Substitutions in a nanobody against a Streptomyces OmpR/PhoB-type domain-containing protein

We start with a 125-residue nanobody, docked against mostly helical surfaces of an OmpR/PhoB-type domain-containing protein from Streptomyces. Every structure here is computed, and each change in binding is a model's judgment of the interface, never a measurement.

The target: MLGRVEWTVDGHPRTIGRRRERLLLGLLLLEMGRPLPMDRLIDLLSDEDERPRSRADLYVNVCRLRASLRRGGADGSVRLVRSGSTYTLTGDPQLVDLHRFTQLVDRAQRGTEPQEVSRLASSALAEWRGAVLEDVASERTRRGVATAFDELLISAQLLRVAAEFKLRNYSSLAAELARLTAEHPEHEMLLAFRAATLYECGRRADALRVLSSARARMAARLGLDLSRGLQDLRGAILRDDPVDHHIFRCGALGAA

The starting design: QVQLVETGGGLVQTGGSLRLSCKASGRTSGLNAMGWFRQAPGKERDFVAKISWSGGSTTYADSVKGRFTISRDNASNMVYLLMNNLKPEDTAVYYCAASRSFLGFDFYPDYVDYWGQGTQVTVSS

Numbering runs sequentially along each chain, without an antibody scheme. The binder's CDR3 makes most of the initial contact. Its Phe102 lies against target Leu30, Leu98, Phe149 and Leu152, while residues 101 to 103 hydrogen-bond to target Glu31. Further along, Tyr111 rests on target Leu36 and Asp113 forms a salt bridge with target Arg34. From CDR2, Ser52 and Ser54 meet target Glu151. Each variant modifies the best design so far, the incumbent, and is compared with it.

1. In silico, tyrosine 111 to methionine with valine 112 to methionine should raise affinity. In CDR3, Tyr111 touches only target Leu36, whereas Met111 also packs against Arg34 and Pro37 and makes a backbone hydrogen bond to Arg34. Met112 merely grazes Arg34, so the likelier explanation is that flexible Met111 fits this target loop better than a rigid ring. Both substitutions carry forward.

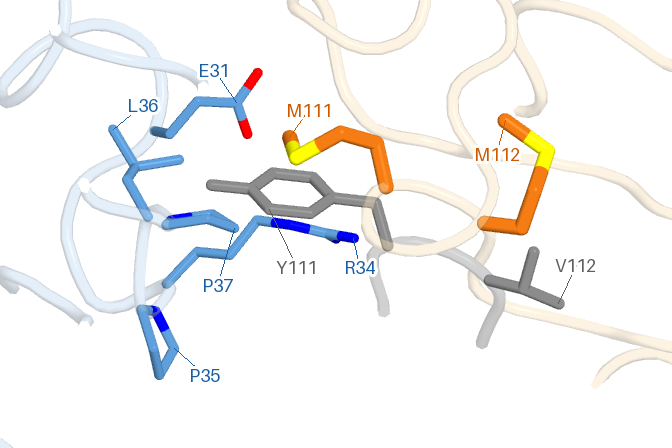
Methionines 111 and 112 near target Arg34, Leu36 and Pro37, with old side chains gray, new ones orange and target residues blue. In every panel, a dashed line is a polar contact in that particular model; a bond that most other predictions lack is treated as absent in the text.

2. For phenylalanine 102 to glycine with phenylalanine 105 to methionine, the prediction is a large loss. Phe102 covers a hydrophobic patch including target Leu30, Ala148 and Phe149, and Phe105 lies on target Leu44, Gly144 and Val145. With both rings gone, the model cannot place the binder reliably. Lost packing and a floppier CDR3 are plausible causes, and the incumbent stays.

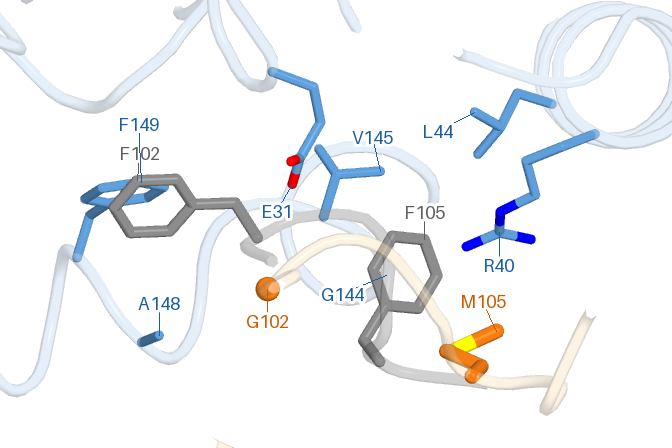
Substitutions to Gly102 and Met105, with target Leu44, Val145, Ala148 and Phe149.

3. Introduced together, asparagine 32 to leucine, phenylalanine 102 to valine and aspartate 106 to leucine greatly improve predicted affinity. The pose shifts, and CDR1 residue 32 moves from target Ala148 to Glu151 and Leu152. Val102 keeps target Leu30, Ala148 and Phe149 and adds Val145. The binder's Asp106 bridged target Arg40 and Arg140 but sat near the like-charged Asp43; Leu106 instead packs on target Thr141, Gly144 and Val145. Nonpolar contact may suit this helical surface better, though we cannot divide the credit. All three carry forward.

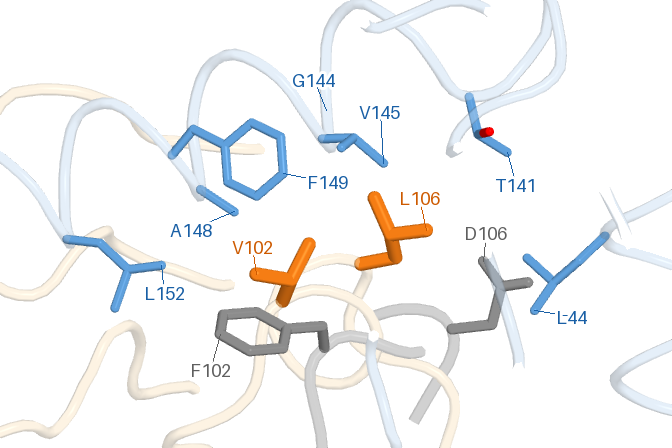
Substitutions to Val102 and Leu106, with target Thr141, Gly144, Val145 and Phe149.

4. Next come leucine 32 to tyrosine and aspartate 110 to serine, and computed binding falls far below the incumbent's. Tyr32 keeps target Leu152 but loses Glu151. In CDR3, Asp110 packs on target Pro37 and forms a salt bridge with Arg40, which the short, neutral serine hardly reaches. The lost charge pair and the bulkier ring could both contribute, and neither substitution is kept.

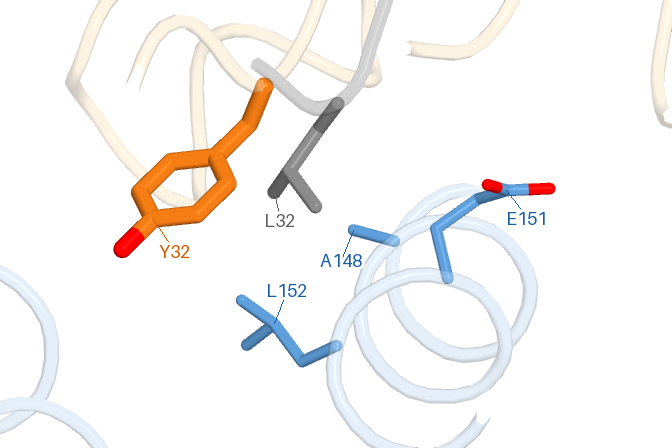
The substitution to Tyr32, with target Ala148, Glu151 and Leu152.

5. With serine 54 to glutamine and methionine 111 to glutamate, the binder is expected to bind worse. Gln54 retains the backbone hydrogen bond to target Glu151, reaches Ile154 and hydrogen-bonds to His187. Glu111 gains a salt bridge with target Arg40 but gives up methionine's packing on Glu31 and Leu36, and the binder's Asp110 loses packing too. The new polar contacts apparently do not repay those losses, so the incumbent stands.

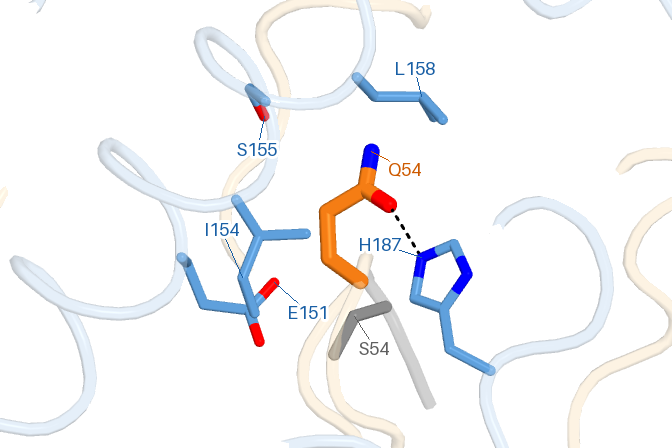
The substitution to Gln54, with target Glu151, Ile154 and His187.

6. The modelled effect of glycine 30 to arginine with serine 52 to glycine is favorable. In CDR1, Gly30 only brushes target Gln109, while Arg30 reaches the target's Asp106 and forms a salt bridge. Gly52 surrenders serine's hydrogen bond to target Glu151, but the backbone of neighboring Trp53 gains one. Charge pairing may help, as may extra room for CDR2 to settle. This variant becomes the incumbent.

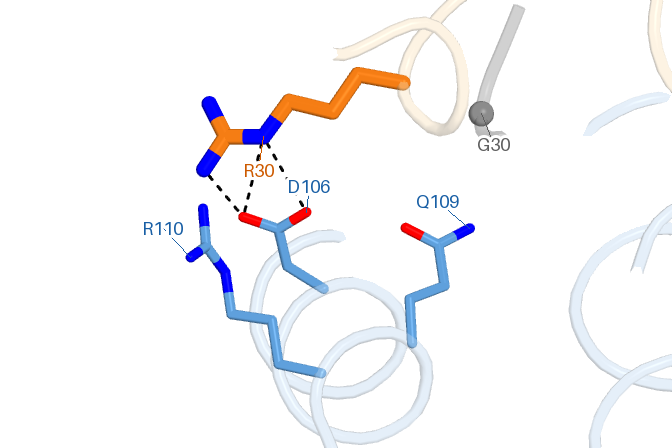
The substitution to Arg30, with target Asp106, Gln109 and Arg110.

7. In silico, glycine 52 to histidine with leucine 103 to alanine should sharply lower affinity. Leu103 nestles among target Leu27, Leu30, Glu31 and Leu36. The variant adopts a different pose, with Ala103 on target Phe193 and Phe248, and His52 away from Glu151, against target Gln109 and Arg110. Shrinking a hydrophobic anchor or crowding CDR2 could each dislodge the binder. We keep the incumbent.

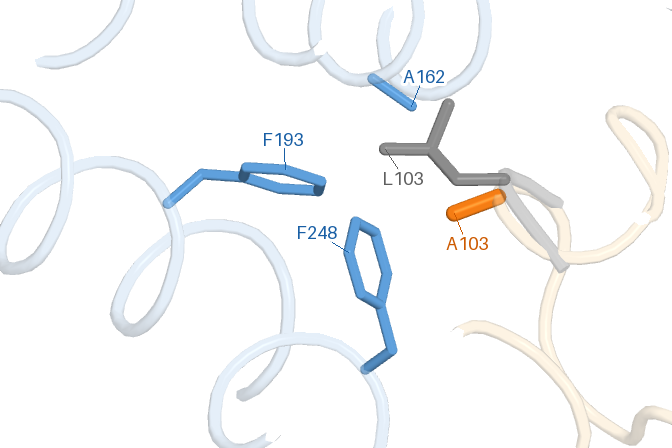
The substitution to Ala103, with target Phe193 and Phe248 and the old binder laid onto the new pose.

8. For serine 54 to threonine with tyrosine 108 to leucine, the model calls a loss. Thr54 adds hydrogen bonds to target Glu151 and His187 and packing on Ile154 and Leu158, while Leu108 rests on target Arg40 as tyrosine did. However, the binder's Gly55 and Gly56 lose their backbone bonds to Glu151. A branched side chain may disturb this turn, although the change at 108 could also matter. Both are dropped.

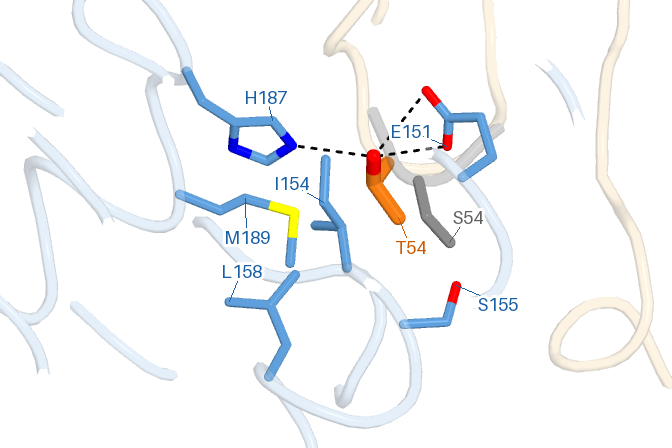
The substitution to Thr54, with target Glu151, Ile154, Leu158 and His187.

9. Introducing serine 101 to arginine and leucine 103 to isoleucine badly compromises predicted affinity. Ser101 hydrogen-bonds to target Glu31; Arg101 loses that bond, gains one to the backbone of target Pro35, and brings its positive charge close to target Arg34. Ile103 keeps all of leucine's partners. That casts suspicion on repulsion at 101 without clearing the isoleucine, and the incumbent holds.

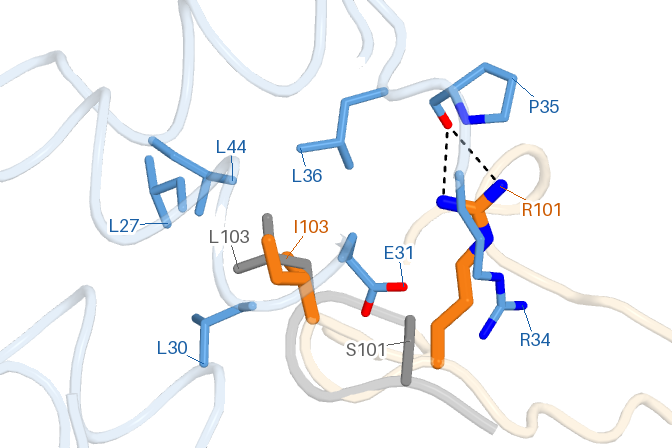
Substitutions to Arg101 and Ile103, with target Leu30, Glu31, Arg34 and Pro35.

10. We turn to arginine 27 to threonine with leucine 103 to arginine, and the computed result is a large loss. Thr27 removes a like-charge approach between CDR1 and target Arg110, making no lasting contact itself. Arg103 pairs with target Glu31, but it abandons Leu27 and Leu30 and comes close to Arg34. A charge seems poorly suited to this leucine-lined site, and the variant is set aside.

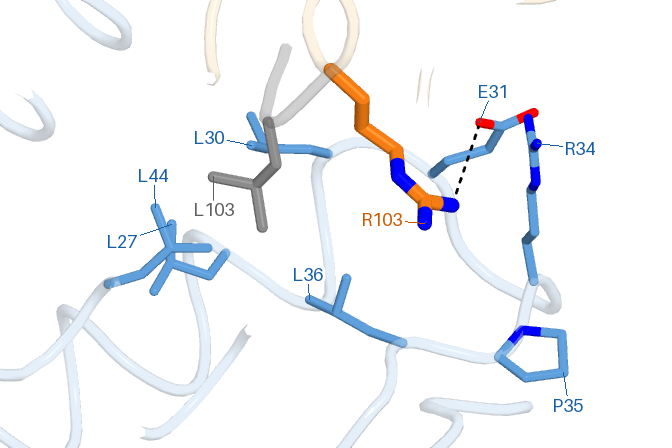
The substitution to Arg103, with target Leu27, Leu30, Glu31 and Arg34.

11. As for leucine 32 to asparagine with leucine 106 to phenylalanine, the binder ends up binding much worse in the model. Restoring Asn32 trades packing on target Leu152 for glancing contacts. Phe106 extends from target Gly144 to Leu44, Thr141 and Val145, while the binder's Val102 loses Val145. The ring may crowd its neighbor, or Leu32 may be missed; the pair cannot tell us which. The incumbent stays.

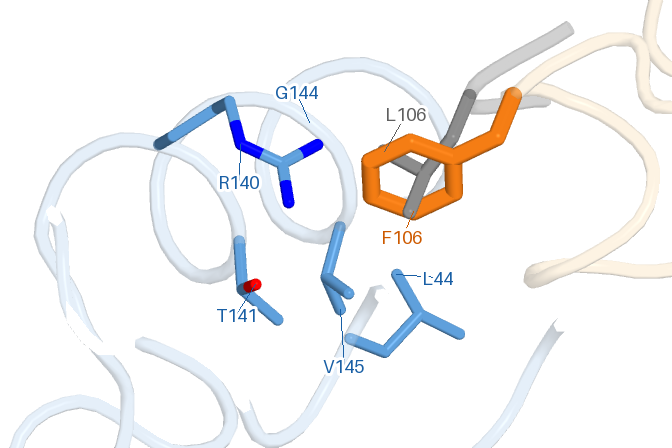
The substitution to Phe106, with target Leu44, Thr141, Gly144 and Val145.

12. The predicted effect of glycine 56 to aspartate with leucine 106 to glycine is strongly unfavorable. Gly56 makes a backbone hydrogen bond to target Glu151, and Leu106 covers target Gly144. Neither replacement holds a steady contact, and the pose shifts. Aspartate is probably unwelcome near a glutamate, and glycine has no side chain to lay against the helix. Neither is kept.

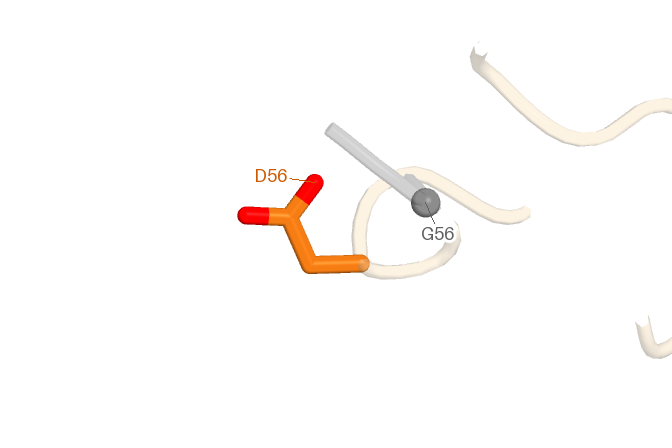
The substitution to Asp56, with the old binder laid onto the new pose and no target residue near enough to draw.

13. In silico, glycine 52 to aspartate, glycine 55 to histidine and aspartate 110 to asparagine should together lower affinity. Asp52 puts negative charge beside target Glu151. His55 keeps its backbone bond there and adds contacts with target Asp150, Ile154 and His184. Asn110 reduces the salt bridge with target Arg40 to a hydrogen bond. The poorer electrostatics may outweigh what histidine adds, and the incumbent remains.

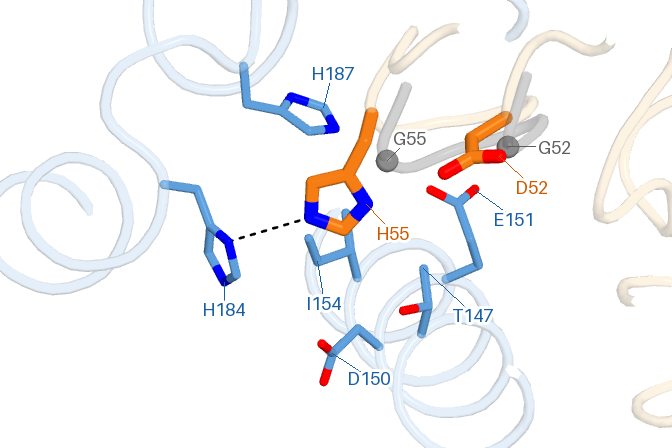
Substitutions to Asp52 and His55, with target Asp150, Glu151, Ile154 and His184.

14. For tryptophan 53 to threonine with aspartate 113 to glutamate, the prediction is essentially no change. Thr53 loses the backbone bond to target Glu151, but the binder's Ser57 picks one up. Glu113 preserves the salt bridge with target Arg34. The interactions seem to be swapped or conserved, and without a gain we retain the incumbent.

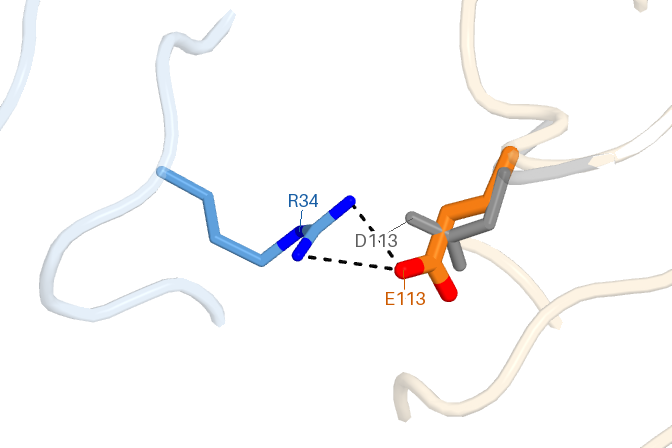
The substitution to Glu113, with target Arg34.

15. Introduced into the binder, methionine 111 to serine and aspartate 113 to histidine severely reduce expected affinity. Met111 spans target Glu31, Leu36 and Arg40, whereas Ser111 has no stable partner. His113 still hydrogen-bonds to target Arg34, but the salt bridge is gone. Both changes plausibly loosen this end of CDR3, and neither is adopted.

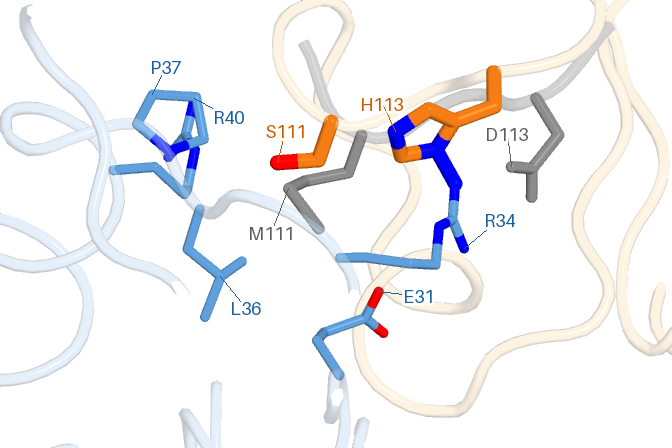
Substitutions to Ser111 and His113, with target Glu31, Arg34, Leu36 and Arg40.

The best design overall is variant 6, which carries Arg30, Leu32, Gly52, Val102, Leu106, Met111 and Met112. Its interface is confidently modelled, and it is predicted to bind far better than the starting design.

The final sequence: QVQLVETGGGLVQTGGSLRLSCKASGRTSRLLAMGWFRQAPGKERDFVAKIGWSGGSTTYADSVKGRFTISRDNASNMVYLLMNNLKPEDTAVYYCAASRSVLGFLFYPDMMDYWGQGTQVTVSS

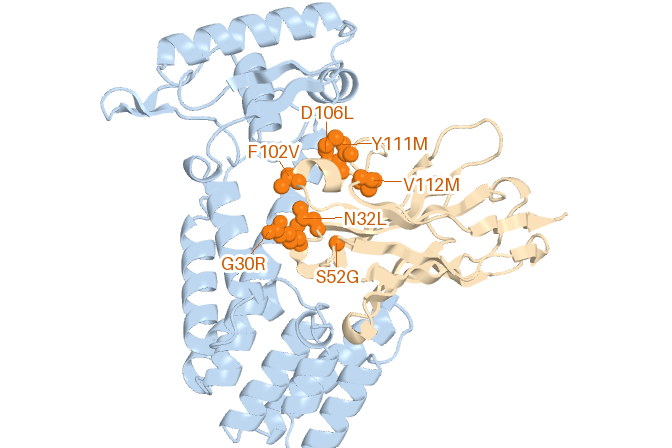
The whole final complex, with the target pale blue, the binder pale orange and side chains that differ from the start as orange spheres.

So what does this target want? Because substitutions always came in groups, each preference is an inference. The predictions favor a hydrophobic CDR3 center: valine at 102 against target Leu30, Val145 and Phe149, leucine at 103 among the target's leucines, and Phe105 and Leu106 along the helix bearing Gly144 and Ala148. They also favor leucine at 32 on target Leu152 and methionine at 111 on target Leu36.

Around that center, they favor complementary charges: arginine at 30 for target Asp106, aspartate at 110 for target Arg40, and either acidic residue at 113 for target Arg34. Serine at 101 suits target Glu31, and small residues at 52 and 54 to 56 appear to let the CDR2 backbone gather around target Glu151. The things to avoid are stripping the hydrophobic side chains down, putting positive charge near target Arg34 or negative charge near target Glu151, and trusting a larger side chain simply because it touches more of the target.